# A nanobody against a strand and helix of an Actinomycetes protein

One isoleucine stands out on this target. It lies in a strand, where the starting nanobody both hydrogen bonds to its backbone and leans against its side chain. The target is an unannotated protein from an Actinomycetes bacterium, possibly a single domain of it.

Target sequence: MIDMDAPQVAMQRGKELSEKLRAVNGVVEVRGKGLLLAAELKPELDAKKIASQLLDQGLIVNGVTSHALRLAPPLTVSSAEIDEAISIIKQVVQ

Starting nanobody: DVQLVESGGGLVQAGGSLRVSCAASGRTSGVKLMGWFRQAPGKEREFVAAISLSSGSTYYADSVKGRFTISRDSAKNTVYLQMNSLKPEDTAVYYCAAAEASEDFGLILLSKFGYWGQGTQVTVSS

Predicted complex (target, then binder):
Amino acid sequence: MIDMDAPQVAMQRGKELSEKLRAVNGVVEVRGKGLLLAAELKPELDAKKIASQLLDQGLIVNGVTSHALRLAPPLTVSSAEIDEAISIIKQVVQ
Amino acid sequence: DVQLVESGGGLVQAGGSLRVSCAASGRTSGVKLMGWFRQAPGKEREFVAAISLSSGSTYYADSVKGRFTISRDSAKNTVYLQMNSLKPEDTAVYYCAAAEASEDFGLILLSKFGYWGQGTQVTVSS
């Protein structure tokens, strides 16, 4: 059994999340480092309204501006959890 | 290792107000999100409200926005749900729930709430 280095795993998960977010129609830019990410939405989308709709689908995000969502998952986030979150984001944003 | 105890439920007339409380004890240092869910007879448990213990950000189901307020006593491990303008459809068992996170979170699935109280009954008569 090999223990994973937490900073390395966080960077890997952050890269994974960032790449998948950039692929969502409705997300125009992803900023940040590691797991501290912000997703910039299309200008016609209201980030606070989108955050409310995501909550209705079972996902909590921080709506920090009218244009961006703050996406800072726990360091222990799994790839499966990232996929579930992305699926929910697609349903609401696309 | 985290225990949640609800109190304050009861019977209230439609249009009235009630406040429920949730006290957390045990190994609470990793608990970063606390909230309330409710379950009416024959229905699935549904999300009501949550508060981040690190940022103070609050989250509400659309059905309760403007009527319910979640808050925290920063000096105590206690979270409150103030319920105003109550309707018969608010009748349910209200459960306190908690989720661990490592730091200020910004992406959490509701399925990650892993600690639950026993529930407190709120009944709203017409």

Numbering runs sequentially along each chain, without an antibody scheme. All structures and effects on binding here are computed, and none is measured.

That isoleucine is the target's Ile60. Nearby lie a loop carrying Ala72, Pro74 and Thr76, and a helix carrying Glu81 and Glu84. The nanobody reaches them mainly through CDR3, with support from CDR2 and the framework. Each variant is compared with the baseline, the best design so far.

## CDR3 beside the target's helix and loop

Does I108V+K112G make the binder stick better? No, predicted binding worsens, and the baseline stays. In CDR3, Ile108 pairs its backbone with the target's Ile60, and Lys112 forms a salt bridge with the target's Glu81. The variant has no reliable pose. Glycine cannot make that bridge, but the two replacements cannot be judged separately.

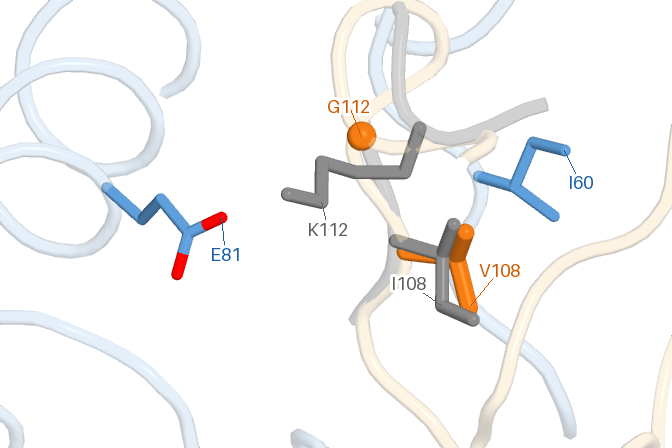
I108V+K112G near the target's Ile60 and Glu81, with old side chains gray, new ones orange and target residues blue. Dashes in these pictures mark polar contacts in a single prediction; some don't hold up in repeat predictions, and the text doesn't count them.

How does S111R alter the interaction? It is predicted to enhance it, and this becomes the baseline. The binder's Ser111 has no lasting contact, whereas arginine lies against the target's Glu84 and forms a salt bridge. A long, positive side chain suits this acidic helix, apparently outweighing the lost hydrogen bond from the binder's Tyr59 to the target's Asn62.

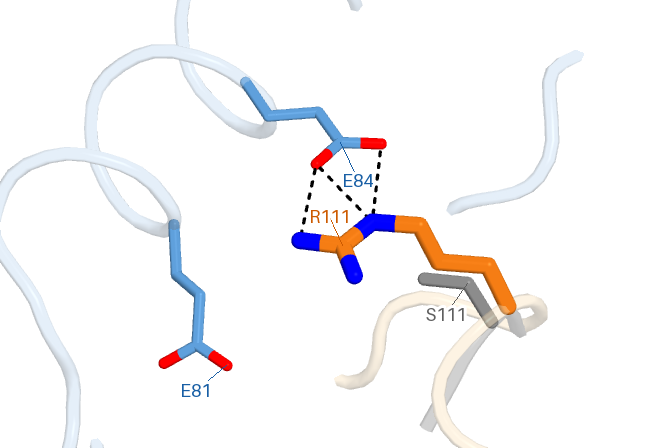
S111R beside the target's Glu81 and Glu84.

Is A101V+D104N predicted to strengthen or weaken binding? To weaken it greatly, so neither is kept. Earlier in CDR3, Ala101 has no steady partner and Asp104 only grazes the target's Ala72. The variant cannot be placed with confidence, and such sparse contacts do not explain why.

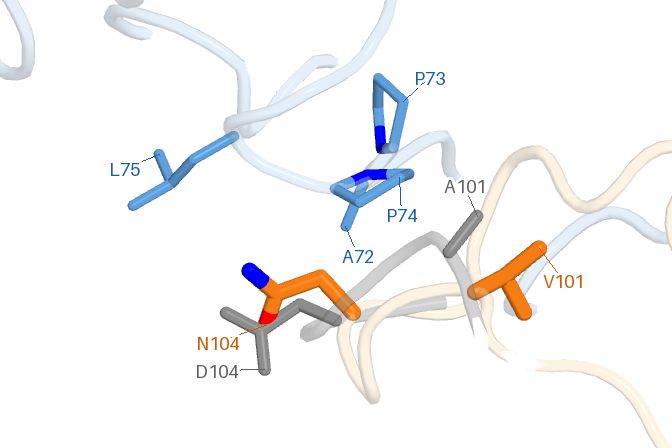
A101V+D104N by the target's Ala72, Pro73, Pro74 and Leu75.

After K112R, does predicted binding go down? No, it goes up, and Arg112 joins the baseline. Arginine keeps lysine's salt bridge to the target's Glu81 and adds a hydrogen bond to its Thr76. The broad guanidinium group probably helps by serving helix and loop together. Elsewhere, the binder's Tyr59 regains its bond to the target's Asn62, while Leu107 leaves the target's Ala85.

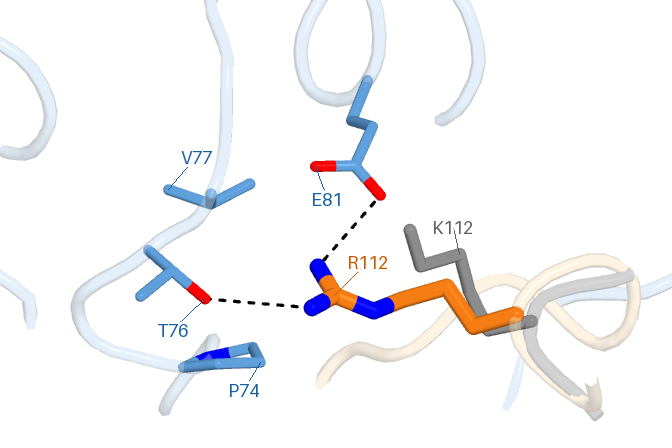
K112R among the target's Pro74, Thr76, Val77 and Glu81.

## Along the target's strand

Would D104N+I108V leave binding unaffected? No, predicted binding drops steeply, and the baseline stands. The binder's Asn104 loses aspartate's faint touch on the target's Ala72. Val108 keeps the backbone bond to the target's Ile60 but lacks isoleucine's contact with Pro74. The binder's Tyr59 also loses its bond to the target's Asn62.

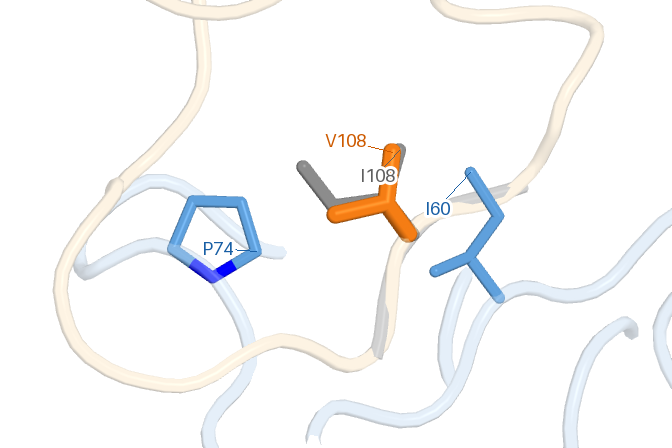
I108V with the target's Ile60 and Pro74.

Does I108V alone improve the hold? No, it is predicted to be much worse and is set aside. Again the backbone bond to the target's Ile60 survives and the contact with Pro74 goes, although the binder's Leu107 gains the target's Leu17 and Ala85. Valine is one carbon shorter, and in this setting it seems to leave the proline uncovered.

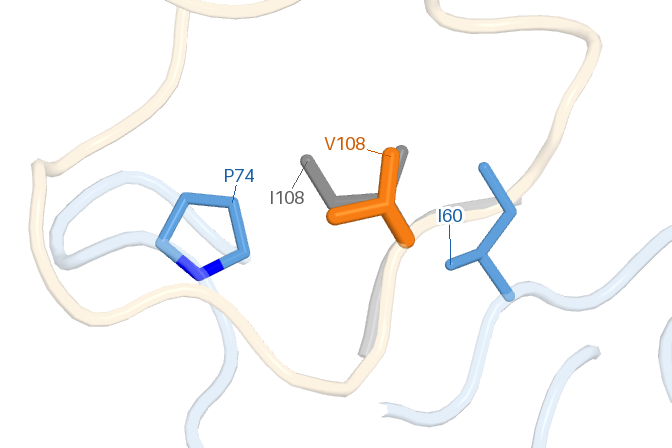
I108V and the target's Ile60 and Pro74.

What does F105D do to the interaction? It sharply diminishes it in the prediction, so Phe105 stays. This CDR3 ring only brushes the target's Ile60, Asn62 and Ala72, yet with aspartate no dependable pose emerges. A charge may be costly beside that partly nonpolar surface, though the light contacts give little evidence.

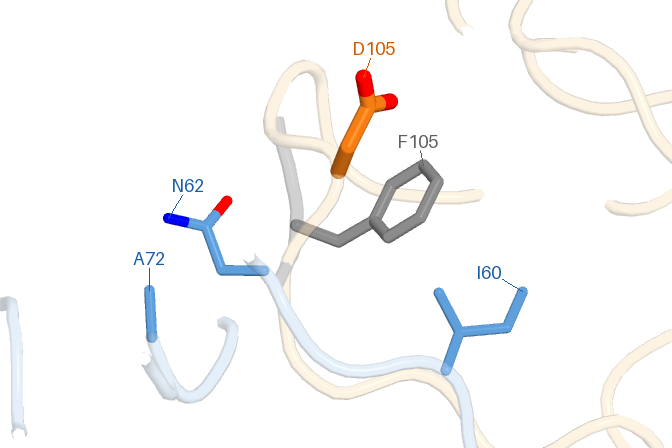
F105D near the target's Ile60, Asn62 and Ala72.

Should S55D+D104N strengthen or weaken binding? It is predicted to strengthen it, and both replacements are carried forward. At CDR2 position 55, neither serine nor aspartate has a steady partner. The binder's Asn104 trades a slight touch on the target's Ala72 for a hydrogen bond, involving backbone, with Arg70. The framework's Asp62 also no longer sits near the like charge of the target's Asp56. These shifts may help, but D104N has also appeared in losing pairs and cannot take the credit alone.

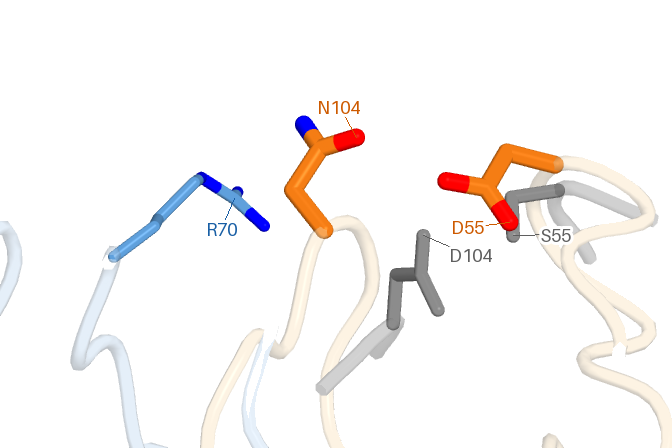
S55D+D104N with the target's Arg70.

With A101V+S102G+I108V, does predicted binding fall? No, it rises, and all three enter the baseline. The binder's Val101 rests against the target's Pro74, which alanine only skims. Gly102 gives up serine's hydrogen bond to the backbone of the target's Leu75. Val108 loses side-chain contact with the target's Ile60, but keeps the backbone bond and this time reaches Pro74. Perhaps glycine lets the loop settle with both valines against the proline. Whatever the cause, I108V fares differently in different company.

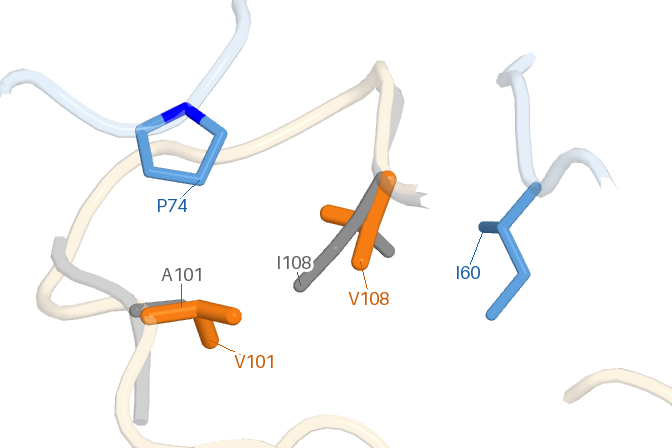
A101V and I108V against the target's Ile60 and Pro74.

Is binding indifferent to L109V? No, a large drop is predicted, and leucine is retained. In CDR3, Leu109 nestles against the target's Leu59, Glu81 and Glu84, spanning strand and helix. With valine the pose becomes uncertain, plausibly because a shorter side chain, branched close to the backbone, cannot fill that space.

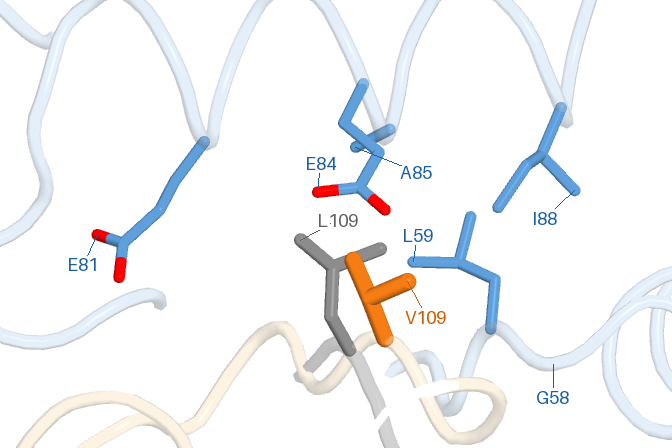
L109V amid the target's Gly58, Leu59, Glu81, Glu84, Ala85 and Ile88.

## The loops around the target's Ile60 and Asn62

Does L33G+F105I give a better grip? No, the predicted grip is far poorer, and both are dropped. Leu33 in CDR1 lightly touches the target's Ile60, while the binder's Phe105 now has a backbone hydrogen bond with the target's Arg70. No trustworthy pose remains. Removing leucine could loosen support for the loops, but either replacement might be responsible.

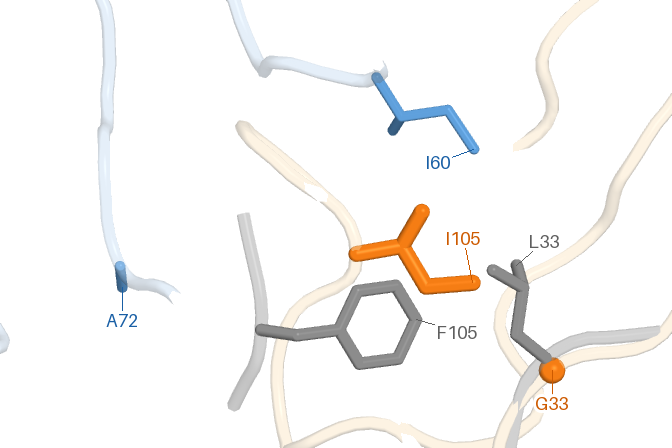
L33G+F105I, laid onto the baseline's pose, by the target's Ile60 and Ala72.

How does Y59Q+G106F affect the interaction? It is predicted to diminish it severely, leaving the baseline unchanged. Tyr59 in CDR2 covers the target's Ile60 and hydrogen bonds to Asn62, while Gly106 in CDR3 pairs backbones with the target's Ala72. The variant finds no convincing pose. Glutamine lacks the ring's flat surface, and phenylalanine may crowd a close backbone approach, so both are suspects.

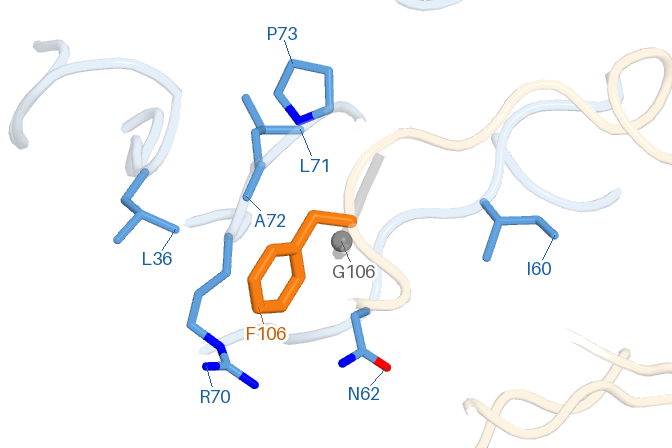
G106F near the target's Ile60, Asn62, Arg70, Leu71, Ala72 and Pro73.

Is S57N+F105T expected to strengthen or weaken binding? To strengthen it, and the pair joins the baseline. In CDR2, Ser57 has no steady partner, but asparagine hydrogen bonds to the target's Asn62, one amide meeting another. The binder's Thr105 loses the backbone bond to the target's Arg70 and only grazes Ile60 and Ala72. The new amide contact is a plausible source of the gain, though it is not tested alone.

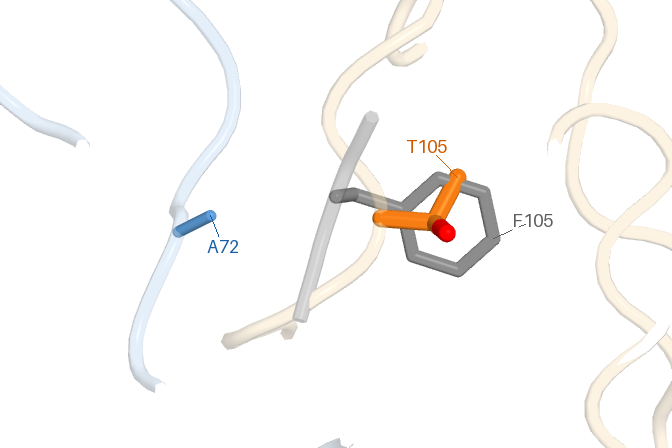
F105T beside the target's Ala72.

Does predicted binding decline with N104L+T105V? Yes, by a lot, so neither is adopted. The binder's Asn104 skims the target's Leu36 and the loop from Ala72 to Leu75, and Thr105 brushes the target's Ile60 and Ala72. Their nonpolar successors hold no steady contact, and the binder's Leu107 loses its backbone bond to the target's Ala72. The polar pair may help shape this part of CDR3.

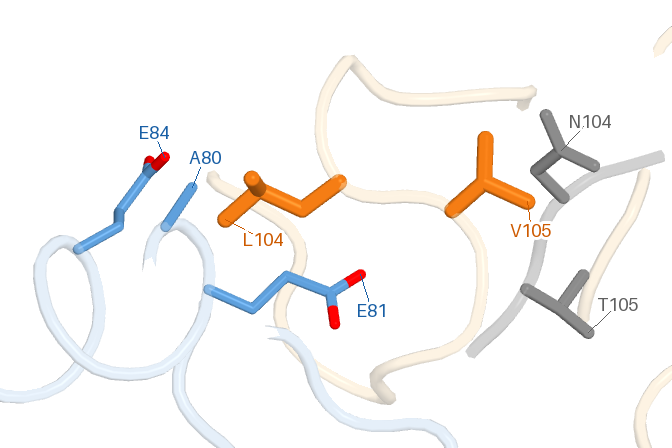
N104L+T105V, with the old binder laid onto the new pose, and the target's Ala80, Glu81 and Glu84.

Would A50F+D55T leave binding as it is? No, predicted binding falls heavily, and the baseline holds. The binder's Phe50 presses on the target's Ile60, which alanine hardly reaches. However, the binder's Asp55 by now hydrogen bonds to the target's Asn62, and threonine does not. In CDR3, Leu107 loses its backbone bond to the target's Ala72, and Arg112 loses contact with Pro74 and a hydrogen bond to Thr76. The added bulk may displace the binder, or the missing aspartate may loosen it.

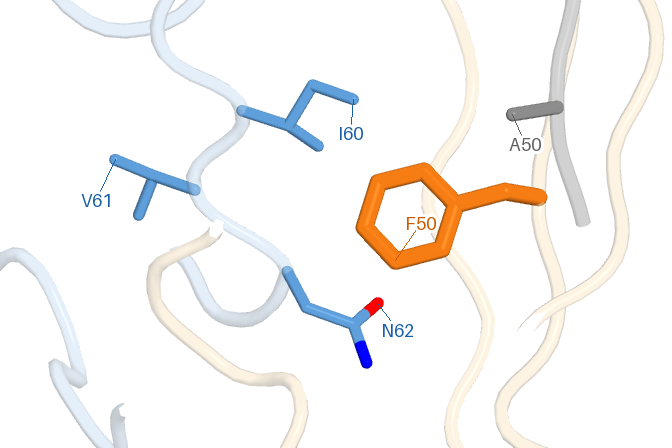
A50F by the target's Ile60, Val61 and Asn62.

## Between the target's Thr76 and Glu81

Does R112V help the binder stick? No, predicted binding is far weaker, and arginine stays. The binder's Arg112 lies against the target's Pro74, hydrogen bonds to Thr76 and its backbone, and forms a salt bridge with Glu81. Valine manages only a faint touch on that glutamate. The binder's Leu107 also loses the target's Leu71 and its backbone bond to Ala72. New contacts from Asn104 to the target's Ala72 and Arg111 to its Glu84 do not compensate, suggesting that reach and charge both matter at position 112.

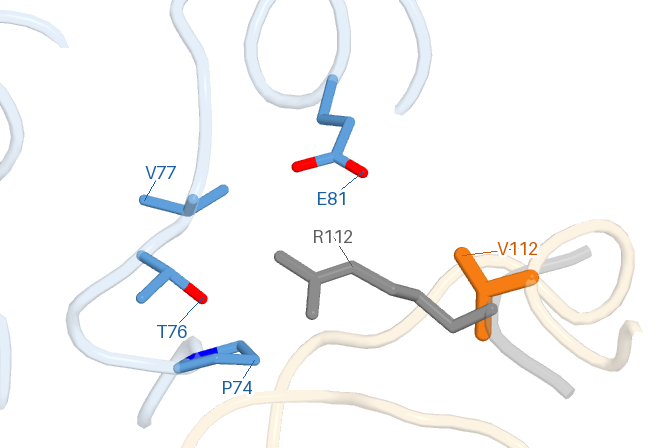
R112V among the target's Pro74, Thr76, Val77 and Glu81.

## What this target asks of a binder

The best design is the baseline formed by S57N+F105T. It carries S55D+S57N+A101V+S102G+D104N+F105T+I108V+S111R+K112R, has a confidently modelled interface, and is predicted to bind far better than the start.

Final nanobody: DVQLVESGGGLVQAGGSLRVSCAASGRTSGVKLMGWFRQAPGKEREFVAAISLSDGNTYYADSVKGRFTISRDSAKNTVYLQMNSLKPEDTAVYYCAAAEVGENTGLVLLRRFGYWGQGTQVTVSS

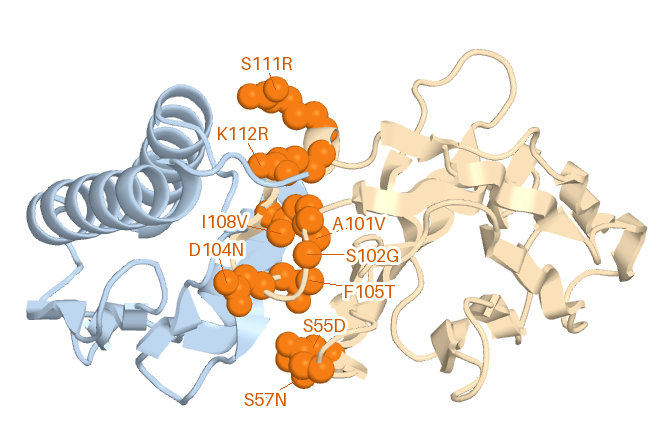
The whole final complex, with the target pale blue, the binder pale orange and side chains that differ from the start as orange spheres.

The predictions favor a CDR3 whose residues 106 to 110 pair backbones with the target's Gly58, Ile60, Asn62 and Ala72. They favor keeping glycine at 106 and leucines at 107, 109 and 110, which cover the target's Leu59, Leu71, Leu55 and their neighbors. The target's Pro74 suits nonpolar cover, supplied here by the binder's Val101 and Val108, though valine at 108 succeeds only alongside other replacements.

Around that core, the predictions favor arginines at 111 and 112, facing the target's Glu84 and Glu81, with Arg112 also reaching Thr76. In CDR2, the polar Asp55 and Asn57 meet the target's Asn62, and the ring of Tyr59 covers its Ile60. The framework's Phe47 rests on the target's Leu55.

The clearest things to avoid are valine at 109 or 112 and aspartate at 105. Bulk at 50 or 106, glycine at 33 and a nonpolar pair at 104 and 105 are also disfavored, with less certainty because those replacements come only in combination.